Antibody variants at the surface of a glycine cleavage H protein

The target is the glycine cleavage system H protein from Flavobacteriales, a small lipoyl carrier that shuttles intermediates between enzymes. The site considered here is a patch of β-strands and adjoining loops, where hydrophobic side chains lie among charged and polar ones. All structures and changes in binding described below come from computational assessment of predicted interfaces, and none has been measured.

Target sequence: MLIPKNHYYTENHLWLRKIGLYDFCVGITDFAQKEIGEIHLVEYMRQESIIGKENHFGAIHGINKTFSLVAPCEFQIVEMNENVAVKPSHINTDPYNSWFFILSTHISTNEFLTCEEYLQITK

Starting antibody Fv: VH: QVQLQQSGPRLVRPSQTLSLTCAISGDLVLSDRTAWSWIRQSPSRGLEWLGRTVYLFQWTNKYAVSVESRITVNPDTSRNQFTLQLNSVTPEDTALYYCARMKLGEDGPFYFDYWGQGTLVTVSS VL: QSALTQPASVSGSPGQSITISCTGTSSVEFFFNRVHWYQQHPDKAPKVLLYEVSQRPSGVSSRFSGSKSGNTASLTISGLQAEDQADYHCQSYVGFLVAVFGGGTKLTVL

Predicted complex (target, then binder):
Amino acid sequence: MLIPKNHYYTENHLWLRKIGLYDFCVGITDFAQKEIGEIHLVEYMRQESIIGKENHFGAIHGINKTFSLVAPCEFQIVEMNENVAVKPSHINTDPYNSWFFILSTHISTNEFLTCEEYLQITK
Amino acid sequence: QVQLQQSGPRLVRPSQTLSLTCAISGDLVLSDRTAWSWIRQSPSRGLEWLGRTVYLFQWTNKYAVSVESRITVNPDTSRNQFTLQLNSVTPEDTALYYCARMKLGEDGPFYFDYWGQGTLVTVSS
Amino acid sequence: QSALTQPASVSGSPGQSITISCTGTSSVEFFFNRVHWYQQHPDKAPKVLLYEVSQRPSGVSSRFSGSKSGNTASLTISGLQAEDQADYHCQSYVGFLVAVFGGGTKLTVL
């Protein structure tokens, strides 16, 4: 259970890696991918949609269960990762490099969990 | 210390492919979270961003809608350079072409901080 | 037609202040805090003058200042000098590292 220290986290098991002033690569944690099992489909709202906090915006379908994607803040999807769309099982083998999309948000990183805070909620 | 050195033809015939190269010194094309762009300039259009490649754990590309059906931007890690390929050119593609860098990061530069010297390309019969 | 609109030209006398505007359409609204300004002298590549509306890189004179109100950014040059005669370009984004430039403004110092 390797959890990168230079990422931010959410209670819904997303990770965020800051790549610009307002921009983040987003994926799911190793904890989440283990619970979902082998992933065969990732679906989410189209680019350029603004998504409100706590709204469902997609789902990840794996052999054990379907995982709902819940917005941690208000954001816009500004780029999708086509490599993950072509082979979703890469999320299972390399979850912290297999980003689904890039989001842009004006929300402060103080709204997200640190690595240490996330470890406490996952045990 | 970063320098971008452009090369390529100055005259291209209509319907052919325009190919330009931007060689990088003082940095690596594979640098994480670094975007490499092509921008052109003409009297009628001013500065026009054409497209970029960026390494974010893997290569990802975006192009301007106006050229997206005809353009490819490719990194070349072995030669530490990146290229522009623009297919099916017309006289409207006549312009001064620049390559440029933008580094991404929490607090890094997010403007075009290094530019190539420019290559004037004429598309004419 | 561009997502960013600038006046084609402005002029001023030495010592005066001038302002160049850059107005964005709704397509740049989400990104308009990232407005950048470039100065370009003849036969040279553009050089960043201001970034993120009002931030000056090292070596840029305090005579150059920037501001934003709604979807309009402004570059102000105070104490106008002959060397300020150049083209000025604003730049913002319509997507992640998908840049857009204004049409440019030619400043003439009379």
């Amino acid at each position: 259970m390797l959890i990168p220290k230079n990422h931010y986290y959410t209670e819904n098991h997303l990770w965020l890696r800051k790549i610009g002033l307002y921009d983040f690569c987003v994926g799911i944690t190793d904890f989440a991918q283990k619970e979902i099992g082998e992933i065969h489909l990732v679906e989410y709202m189209r680019q350029e949609s603004i998504i409100g906090k706590e709204n469902h915006f997609g789902a990840i379908h794996g052999i054990n269960k379907t995982f709902s994607l819940v917005a941690p803040c208000e954001f816009q999807i500004v780029e999708m990762n086509e490599n993950v769309a072509v082979k979703p099982s890469h999320i299972n083998t390399d979850p912290y490099n297999s980003w689904f999309f890039i989001l842009s948000t004006h929300i402060s990183t103080n709204e997200f969990l640190t690595c240490e805070e996330y470890l406490q909620i996952t045990k | 210390q970063v320098q971008l050195q452009q090369s390529g033809p100055r005259l291209v015939r209509p319907s052919q492919t325009l190919s330009l190269t931007c060689a990088i010194s003082g940095d690596l094309v594979l640098s994480d979270r670094t975007a490499w762009s092509w921008i052109r300039q003409s009297p009628s259009r001013g500065l026009e961003w054409l497209g970029r490649t960026v390494y974010l754990f893997q290569w990802t590309n975006k192009y301007a809608v106006s050229v997206e059906s005809r353009i490819t931007v490719n990194p070349d890690t072995s030669r530490n350079q990146f290229t522009l390929q623009l297919n099916s050119v017309t006289p409207e593609d006549t312009a001064l072409y620049y390559c440029a860098r933008m580094k991404l990061g929490e607090d890094g530069p997010f403007y075009f901080d290094y530019w190539g010297q420019g290559t004037l390309v004429t598309v004419s019969s | 037609q561009s997502a960013l609109t600038q006046p084609a030209s402005v002029s001023g006398s030495p010592g005066q202040s001038i302002t160049i505007s850059c107005t964005g359409t709704s397509s740049v609204e989400f990104f308009f805090n990232r407005v950048h300004w470039y100065q370009q002298h003849p036969d040279k590549a553009p050089k960043v003058l201001l970034y993120e509306v009002s931030q000056r890189p090292s070596g840029v004179s305090s005579r150059f200042s920037g501001s934003k109100s709604g979807n309009t950014a402004s570059l102000t040059i105070s104490g106008l000098q002959a060397e300020d005669q150049a083209d000025y370009h604003c730049q913002s984004y319509v997507g992640f590292l998908v840049a857009v430039f204004g049409g440019g403004t030619k400043l003439t110092v009379l």

The prefixes H: and L: mark the antibody's heavy and light chains, and unprefixed residues belong to the target. Numbering is sequential along each chain and follows no antibody scheme.

At the start, CDR-H2 lies against R17, I19, N83, N97 and W99, with H:R52 forming a salt bridge to E79. CDR-H3 meets K18, while the light chain covers D23, V78 and I102. Each variant is made from, and compared with, the best design so far, called the working design.

The edit H:G108->K replaces a CDR-H3 glycine that has no persistent target contact. Computed against the starting design, it is strongly positive for binding and is carried forward. The lysine only grazes G20 and L21, but its neighbours engage: H:G105 gains a main-chain hydrogen bond with G20, H:E106 gains a backbone hydrogen bond to K18, and H:F110 settles against D23. Replacing a flexible glycine probably steadies the loop in a shape that fits the target, outweighing a lost hydrogen bond between H:T60 and E79.

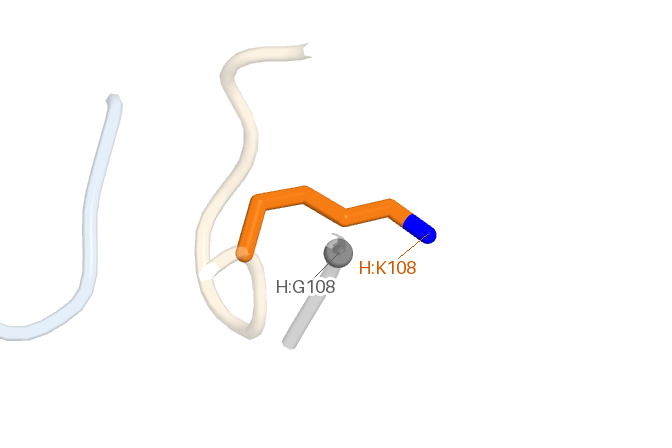
H:G108->K, with the old side chain gray and the new one orange; target residues, blue in close-ups, are too distant to appear here. In every panel, a dashed line is a polar contact in that particular model; the text follows the consensus of the predictions, so the two can differ.

In CDR-L1, L:R34->V replaces an arginine that rests against Y22, forms a salt bridge with D23 and hydrogen-bonds to S104. Predicted binding deteriorates sharply, and arginine stays. Valine keeps only the Y22 contact, and H:F110 also loses D23. A short, neutral side chain apparently leaves this carboxylate without the partner it needs.

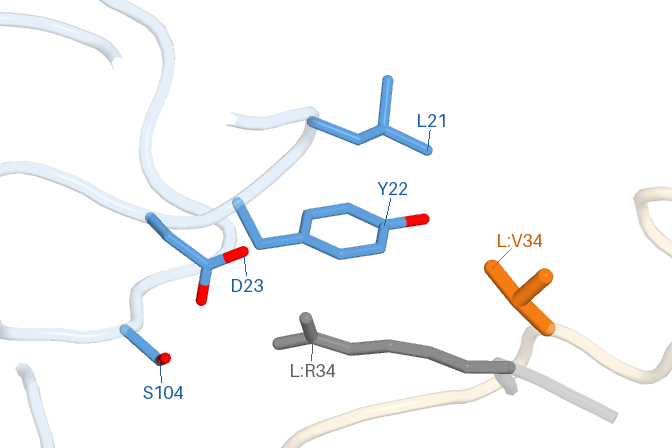
L:R34->V beside target residues L21, Y22, D23 and S104.

L:F96->Y adds a hydroxyl to the CDR-L3 ring that touches I19, D23, V78, E79 and I102. Modelled affinity is much lower than that of the working design, which is unchanged. Tyrosine retains these contacts except E79, but H:G105 loses its main-chain bonds to I19 and G20. The hydroxyl may be hard to accommodate in this largely hydrophobic patch, displacing CDR-H3.

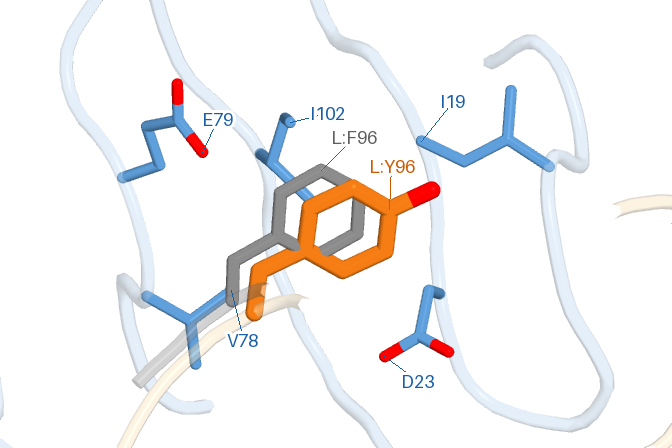
L:F96->Y among target residues I19, D23, V78, E79 and I102.

H:F57->S removes a CDR-H2 ring lying against N97 and W99. The variant's predicted affinity increases, and it becomes the working design. Serine hydrogen-bonds to R17 and N97, H:K108 gains a main-chain bond with L21, and the positive charges of H:R33 and R17 move apart. Relief from a bulky hydrophobic group at a polar spot may matter more than the new side-chain bonds.

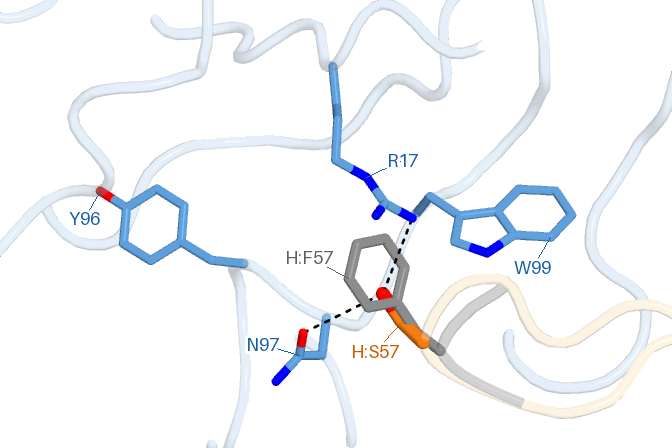
H:F57->S with target residues R17, Y96, N97 and W99.

H:E106->Y changes a CDR-H3 glutamate that lies along K18 and makes a backbone hydrogen bond to it. The computed effect on binding is strongly negative, so the edit is dropped. Tyrosine still touches K18, but the hydrogen bond disappears, as do the loop's main-chain bonds to I19, G20 and L21. Glutamate plausibly complements the lysine's charge, whereas a large neutral ring disturbs the loop.

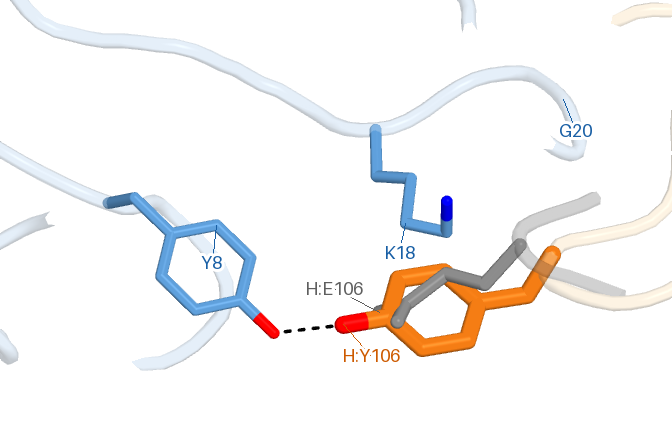
H:E106->Y near target residues Y8, K18 and G20.

H:L56->F enlarges a CDR-H2 leucine that contacts I19 and W99, with a backbone hydrogen bond to the latter. Binding is predicted to deteriorate, and leucine is retained. Phenylalanine preserves those interactions and also reaches C25 and I102, while the bond between H:K108 and L21 is lost. Broader contact need not mean a better fit, and the ring may crowd this surface.

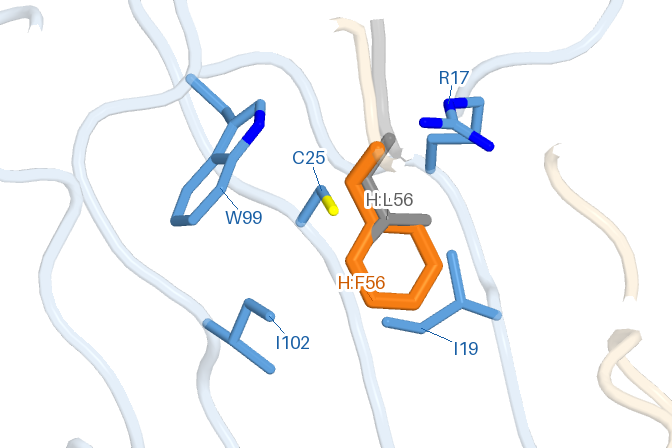
H:L56->F among target residues R17, I19, C25, W99 and I102.

L:R34->Y and L:F96->Y together alter the arginine at Y22, D23 and S104 and the ring spanning I19, D23, V78, E79 and I102. Expected affinity is far lower than the working design's, and neither edit is kept. L:Y34 hydrogen-bonds to D23 and the Y22 backbone, and L:Y96 to the I19 backbone. These bonds seem a poor exchange for the salt bridge and the CDR-H3 backbone bonds to K18, I19 and G20. Since L:F96->Y is already unfavorable alone, the cost of L:R34->Y remains uncertain.

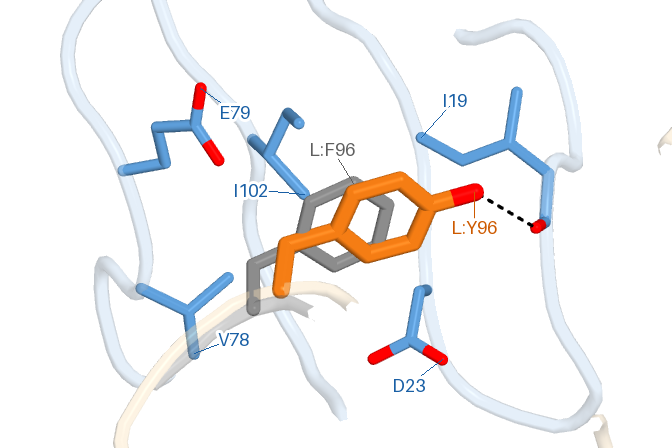
L:F96->Y in the paired variant, with target residues I19, D23, V78, E79 and I102.

Another pair combines H:D107->I, at a CDR-H3 position that skims L21, with L:F96->L, at the ring covering the patch around I19 and V78. Computed against the working design, the pair is negative for binding and is set aside. Isoleucine remains peripheral, while leucine keeps D23, V78 and I102 but loses I19 and E79. H:R33 also approaches R17 again. Incomplete filling of the patch is a reasonable explanation, although the edits cannot be separated.

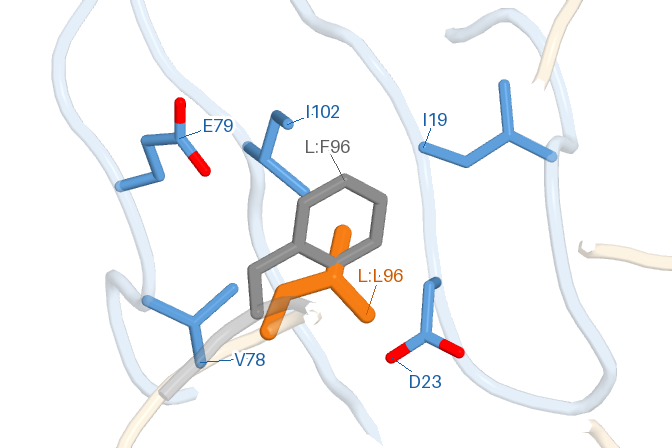
L:F96->L with target residues I19, D23, V78, E79 and I102.

Within CDR-H3, H:K108->V changes the residue whose backbone pairs with L21, and H:F110->R replaces a ring touching I19, G20 and D23. Modelled binding deteriorates greatly, and both edits are discarded. Arginine forms a salt bridge with D23, but valine has no lasting contact and H:G105 loses its bond to G20. Either the missing ring or the β-branched valine could unsettle the loop, and the new charge pair does not appear to compensate.

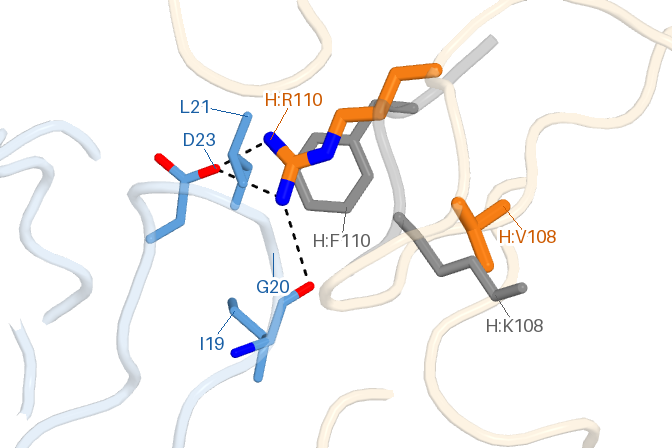
H:F110->R and H:K108->V beside target residues I19, G20, L21 and D23.

H:L104->V shortens a CDR-H3 residue in only glancing contact with I19. Predicted affinity is lower, so the working design stands. Valine brushes I19 and G20, but the adjacent H:G105 loses its main-chain bonds to both. Branching close to the backbone may alter the local conformation, which would explain the influence of so peripheral a side chain.

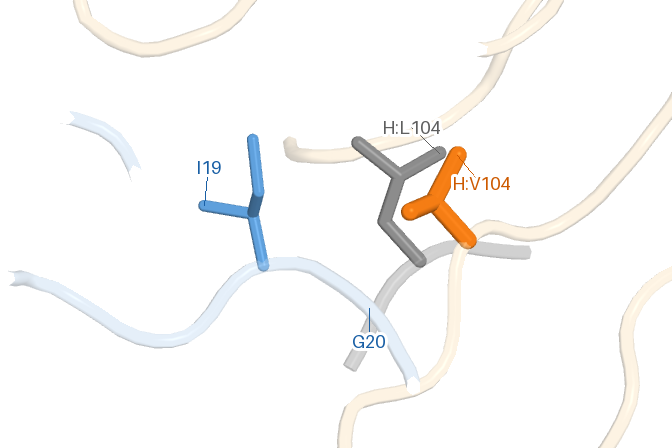
H:L104->V near target residues I19 and G20.

H:G105->Q gives a side chain to the glycine whose backbone pairs with I19 and G20. The variant's computed affinity decreases, and glycine stays. Glutamine makes only faint contact with I19, G20 and L21, and the pairing is lost, along with that between H:K108 and L21. Glycine probably permits a close approach or backbone geometry that glutamine cannot match.

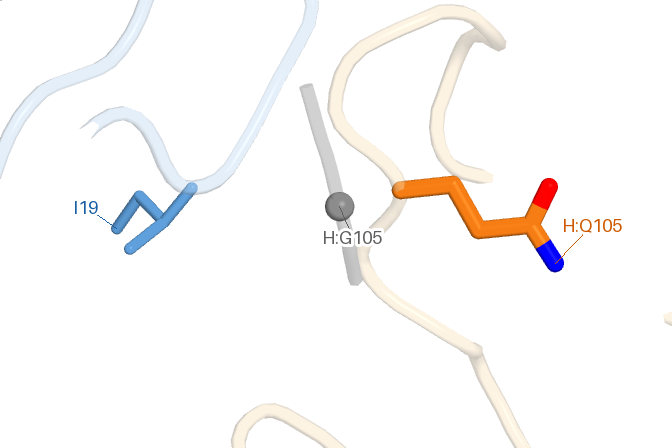
H:G105->Q next to target residue I19.

H:K108->Q removes the charge from the residue bonded through its main chain to L21. The computed effect on binding is essentially flat, and the working design keeps lysine. Glutamine makes the same bond. This suggests that the earlier gain at this position comes from loop conformation and owes little to positive charge.

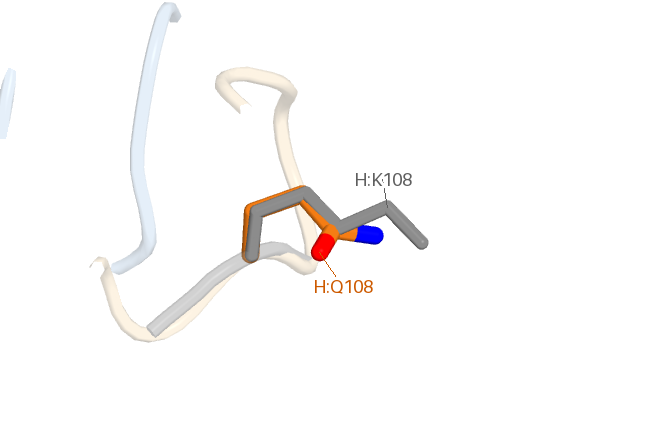
H:K108->Q, with no target residue near enough to be drawn.

H:S57->I replaces the serine that hydrogen-bonds to R17 and N97. Predicted binding deteriorates, and the edit is not adopted. Isoleucine gives up those bonds and lies against N97 and W99, much as phenylalanine does, while H:K108 loses its bond to L21. Hydrophobic bulk again seems ill suited to this spot.

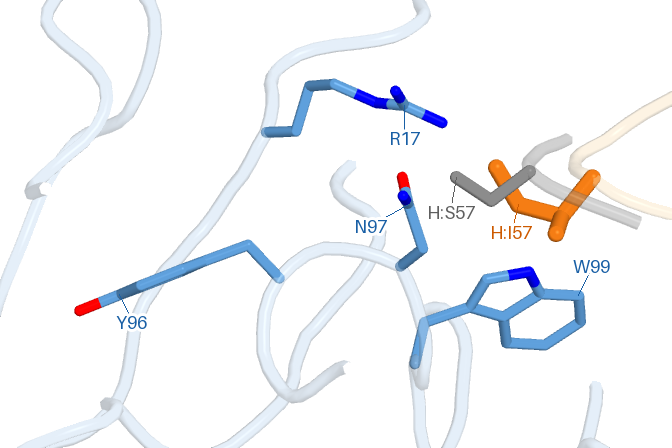
H:S57->I with target residues R17, Y96, N97 and W99.

H:M102->I in CDR-H3 and L:G95->L in CDR-L3 alter residues that make no sustained contact with the target. Modelled affinity is higher than that of the working design, and both edits are carried forward. L:L95 reaches E48 and V78, its neighbour L:F96 gains a main-chain bond with V78, and H:T60 regains its bond to E79. H:I102 still has no stable contact. The extended light-chain surface is a plausible cause, but an indirect contribution from the heavy-chain edit cannot be excluded.

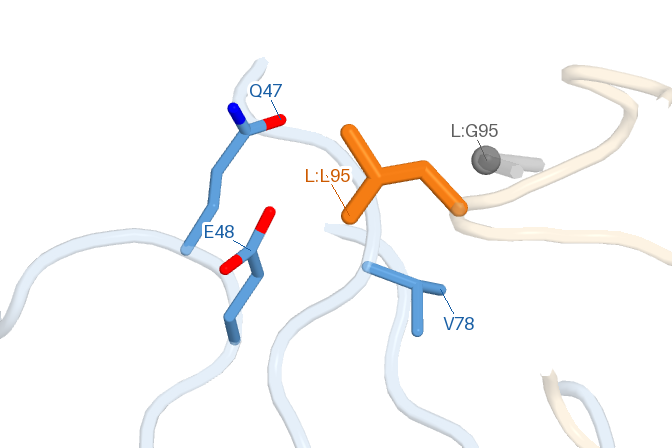
L:G95->L beside target residues Q47, E48 and V78.

H:S57->N puts an amide in place of the hydroxyl at R17 and N97. The variant's expected affinity is about the same, and serine remains. Asparagine hydrogen-bonds to the same residues, so the position appears to accept either compact polar side chain.

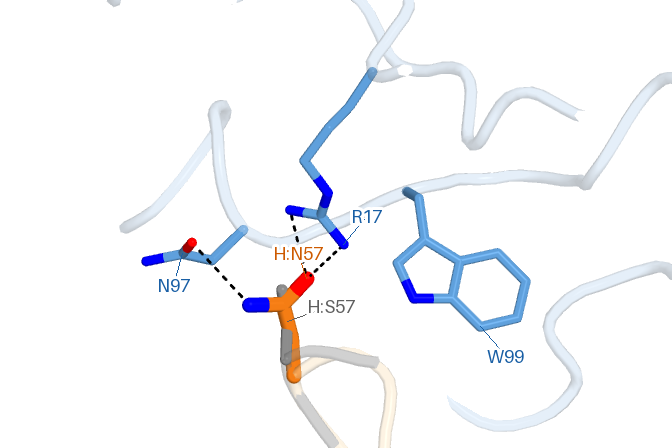
H:S57->N with target residues R17, N97 and W99.

H:S57->G removes the side chain facing R17 and N97 altogether. Computed against the working design, the edit is roughly neutral for binding and is not taken up. Glycine scarcely reaches either residue, while H:L56 gains contact with C25. The serine's hydrogen bonds therefore seem dispensable, and the absence of hydrophobic bulk best accounts for the results at this position.

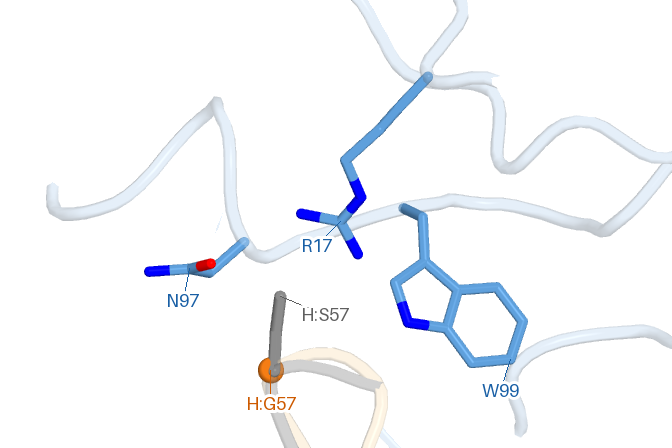
H:S57->G with target residues R17, N97 and W99.

H:E106->Y is made again, now alongside H:I102 and L:L95, where the glutamate still lies along K18 with its backbone hydrogen bond. Predicted binding deteriorates sharply, and glutamate is retained. Tyrosine touches K18 without that bond, and hydrogen bonds from H:G105 to G20 and from L:E52 to Y22 are lost. The added contacts around V78 apparently cannot offset a disturbed CDR-H3.

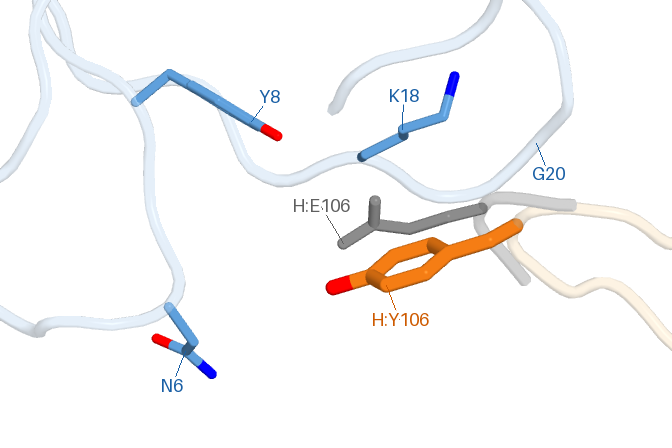
H:E106->Y near target residues N6, Y8, K18 and G20.

The best design overall carries H:G108->K, H:F57->S, H:M102->I and L:G95->L. Its predicted binding is far better than that of the start, and its interface is modelled with confidence.

Final sequence: VH: QVQLQQSGPRLVRPSQTLSLTCAISGDLVLSDRTAWSWIRQSPSRGLEWLGRTVYLSQWTNKYAVSVESRITVNPDTSRNQFTLQLNSVTPEDTALYYCARIKLGEDKPFYFDYWGQGTLVTVSS VL: QSALTQPASVSGSPGQSITISCTGTSSVEFFFNRVHWYQQHPDKAPKVLLYEVSQRPSGVSSRFSGSKSGNTASLTISGLQAEDQADYHCQSYVLFLVAVFGGGTKLTVL

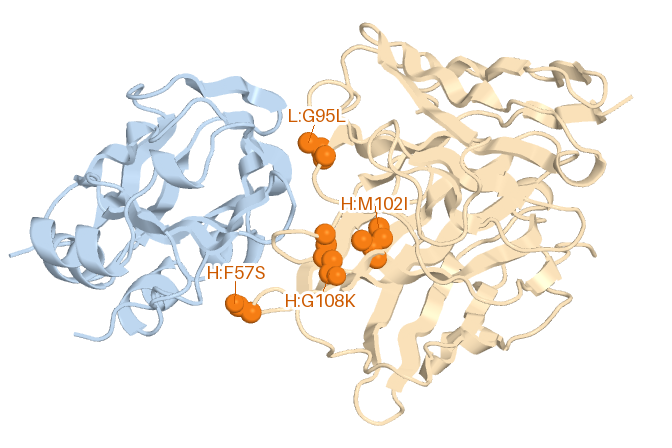
The final complex, with the target pale blue, the binder pale orange and the side chains that differ from the start shown as orange spheres.

The predictions favor a binder whose CDR-H3 backbone pairs with the target from K18 to G20. This is best supported by leucine at H:104, glycine at H:105, glutamate at H:106, and lysine or glutamine in preference to glycine at H:108, with H:F110 covering G20 and D23. On the light chain, they favor arginine at L:34 opposite D23 and phenylalanine at L:96 over I19, V78 and I102. Leucine at L:95 extends that surface, though its benefit is seen only together with isoleucine at H:102. In CDR-H2, H:R52 pairs with E79, leucine suits H:56, and H:57 is best kept small or compact and polar, as serine, asparagine or glycine.

The same predictions argue against tyrosine at L:96 or H:106, hydrophobic bulk at H:57, a ring at H:56, and loss of the positive charge at L:34. Every variant with weaker predicted binding loses some main-chain pairing with I19, G20 or L21, so new side-chain contacts appear most useful when they leave that pairing intact.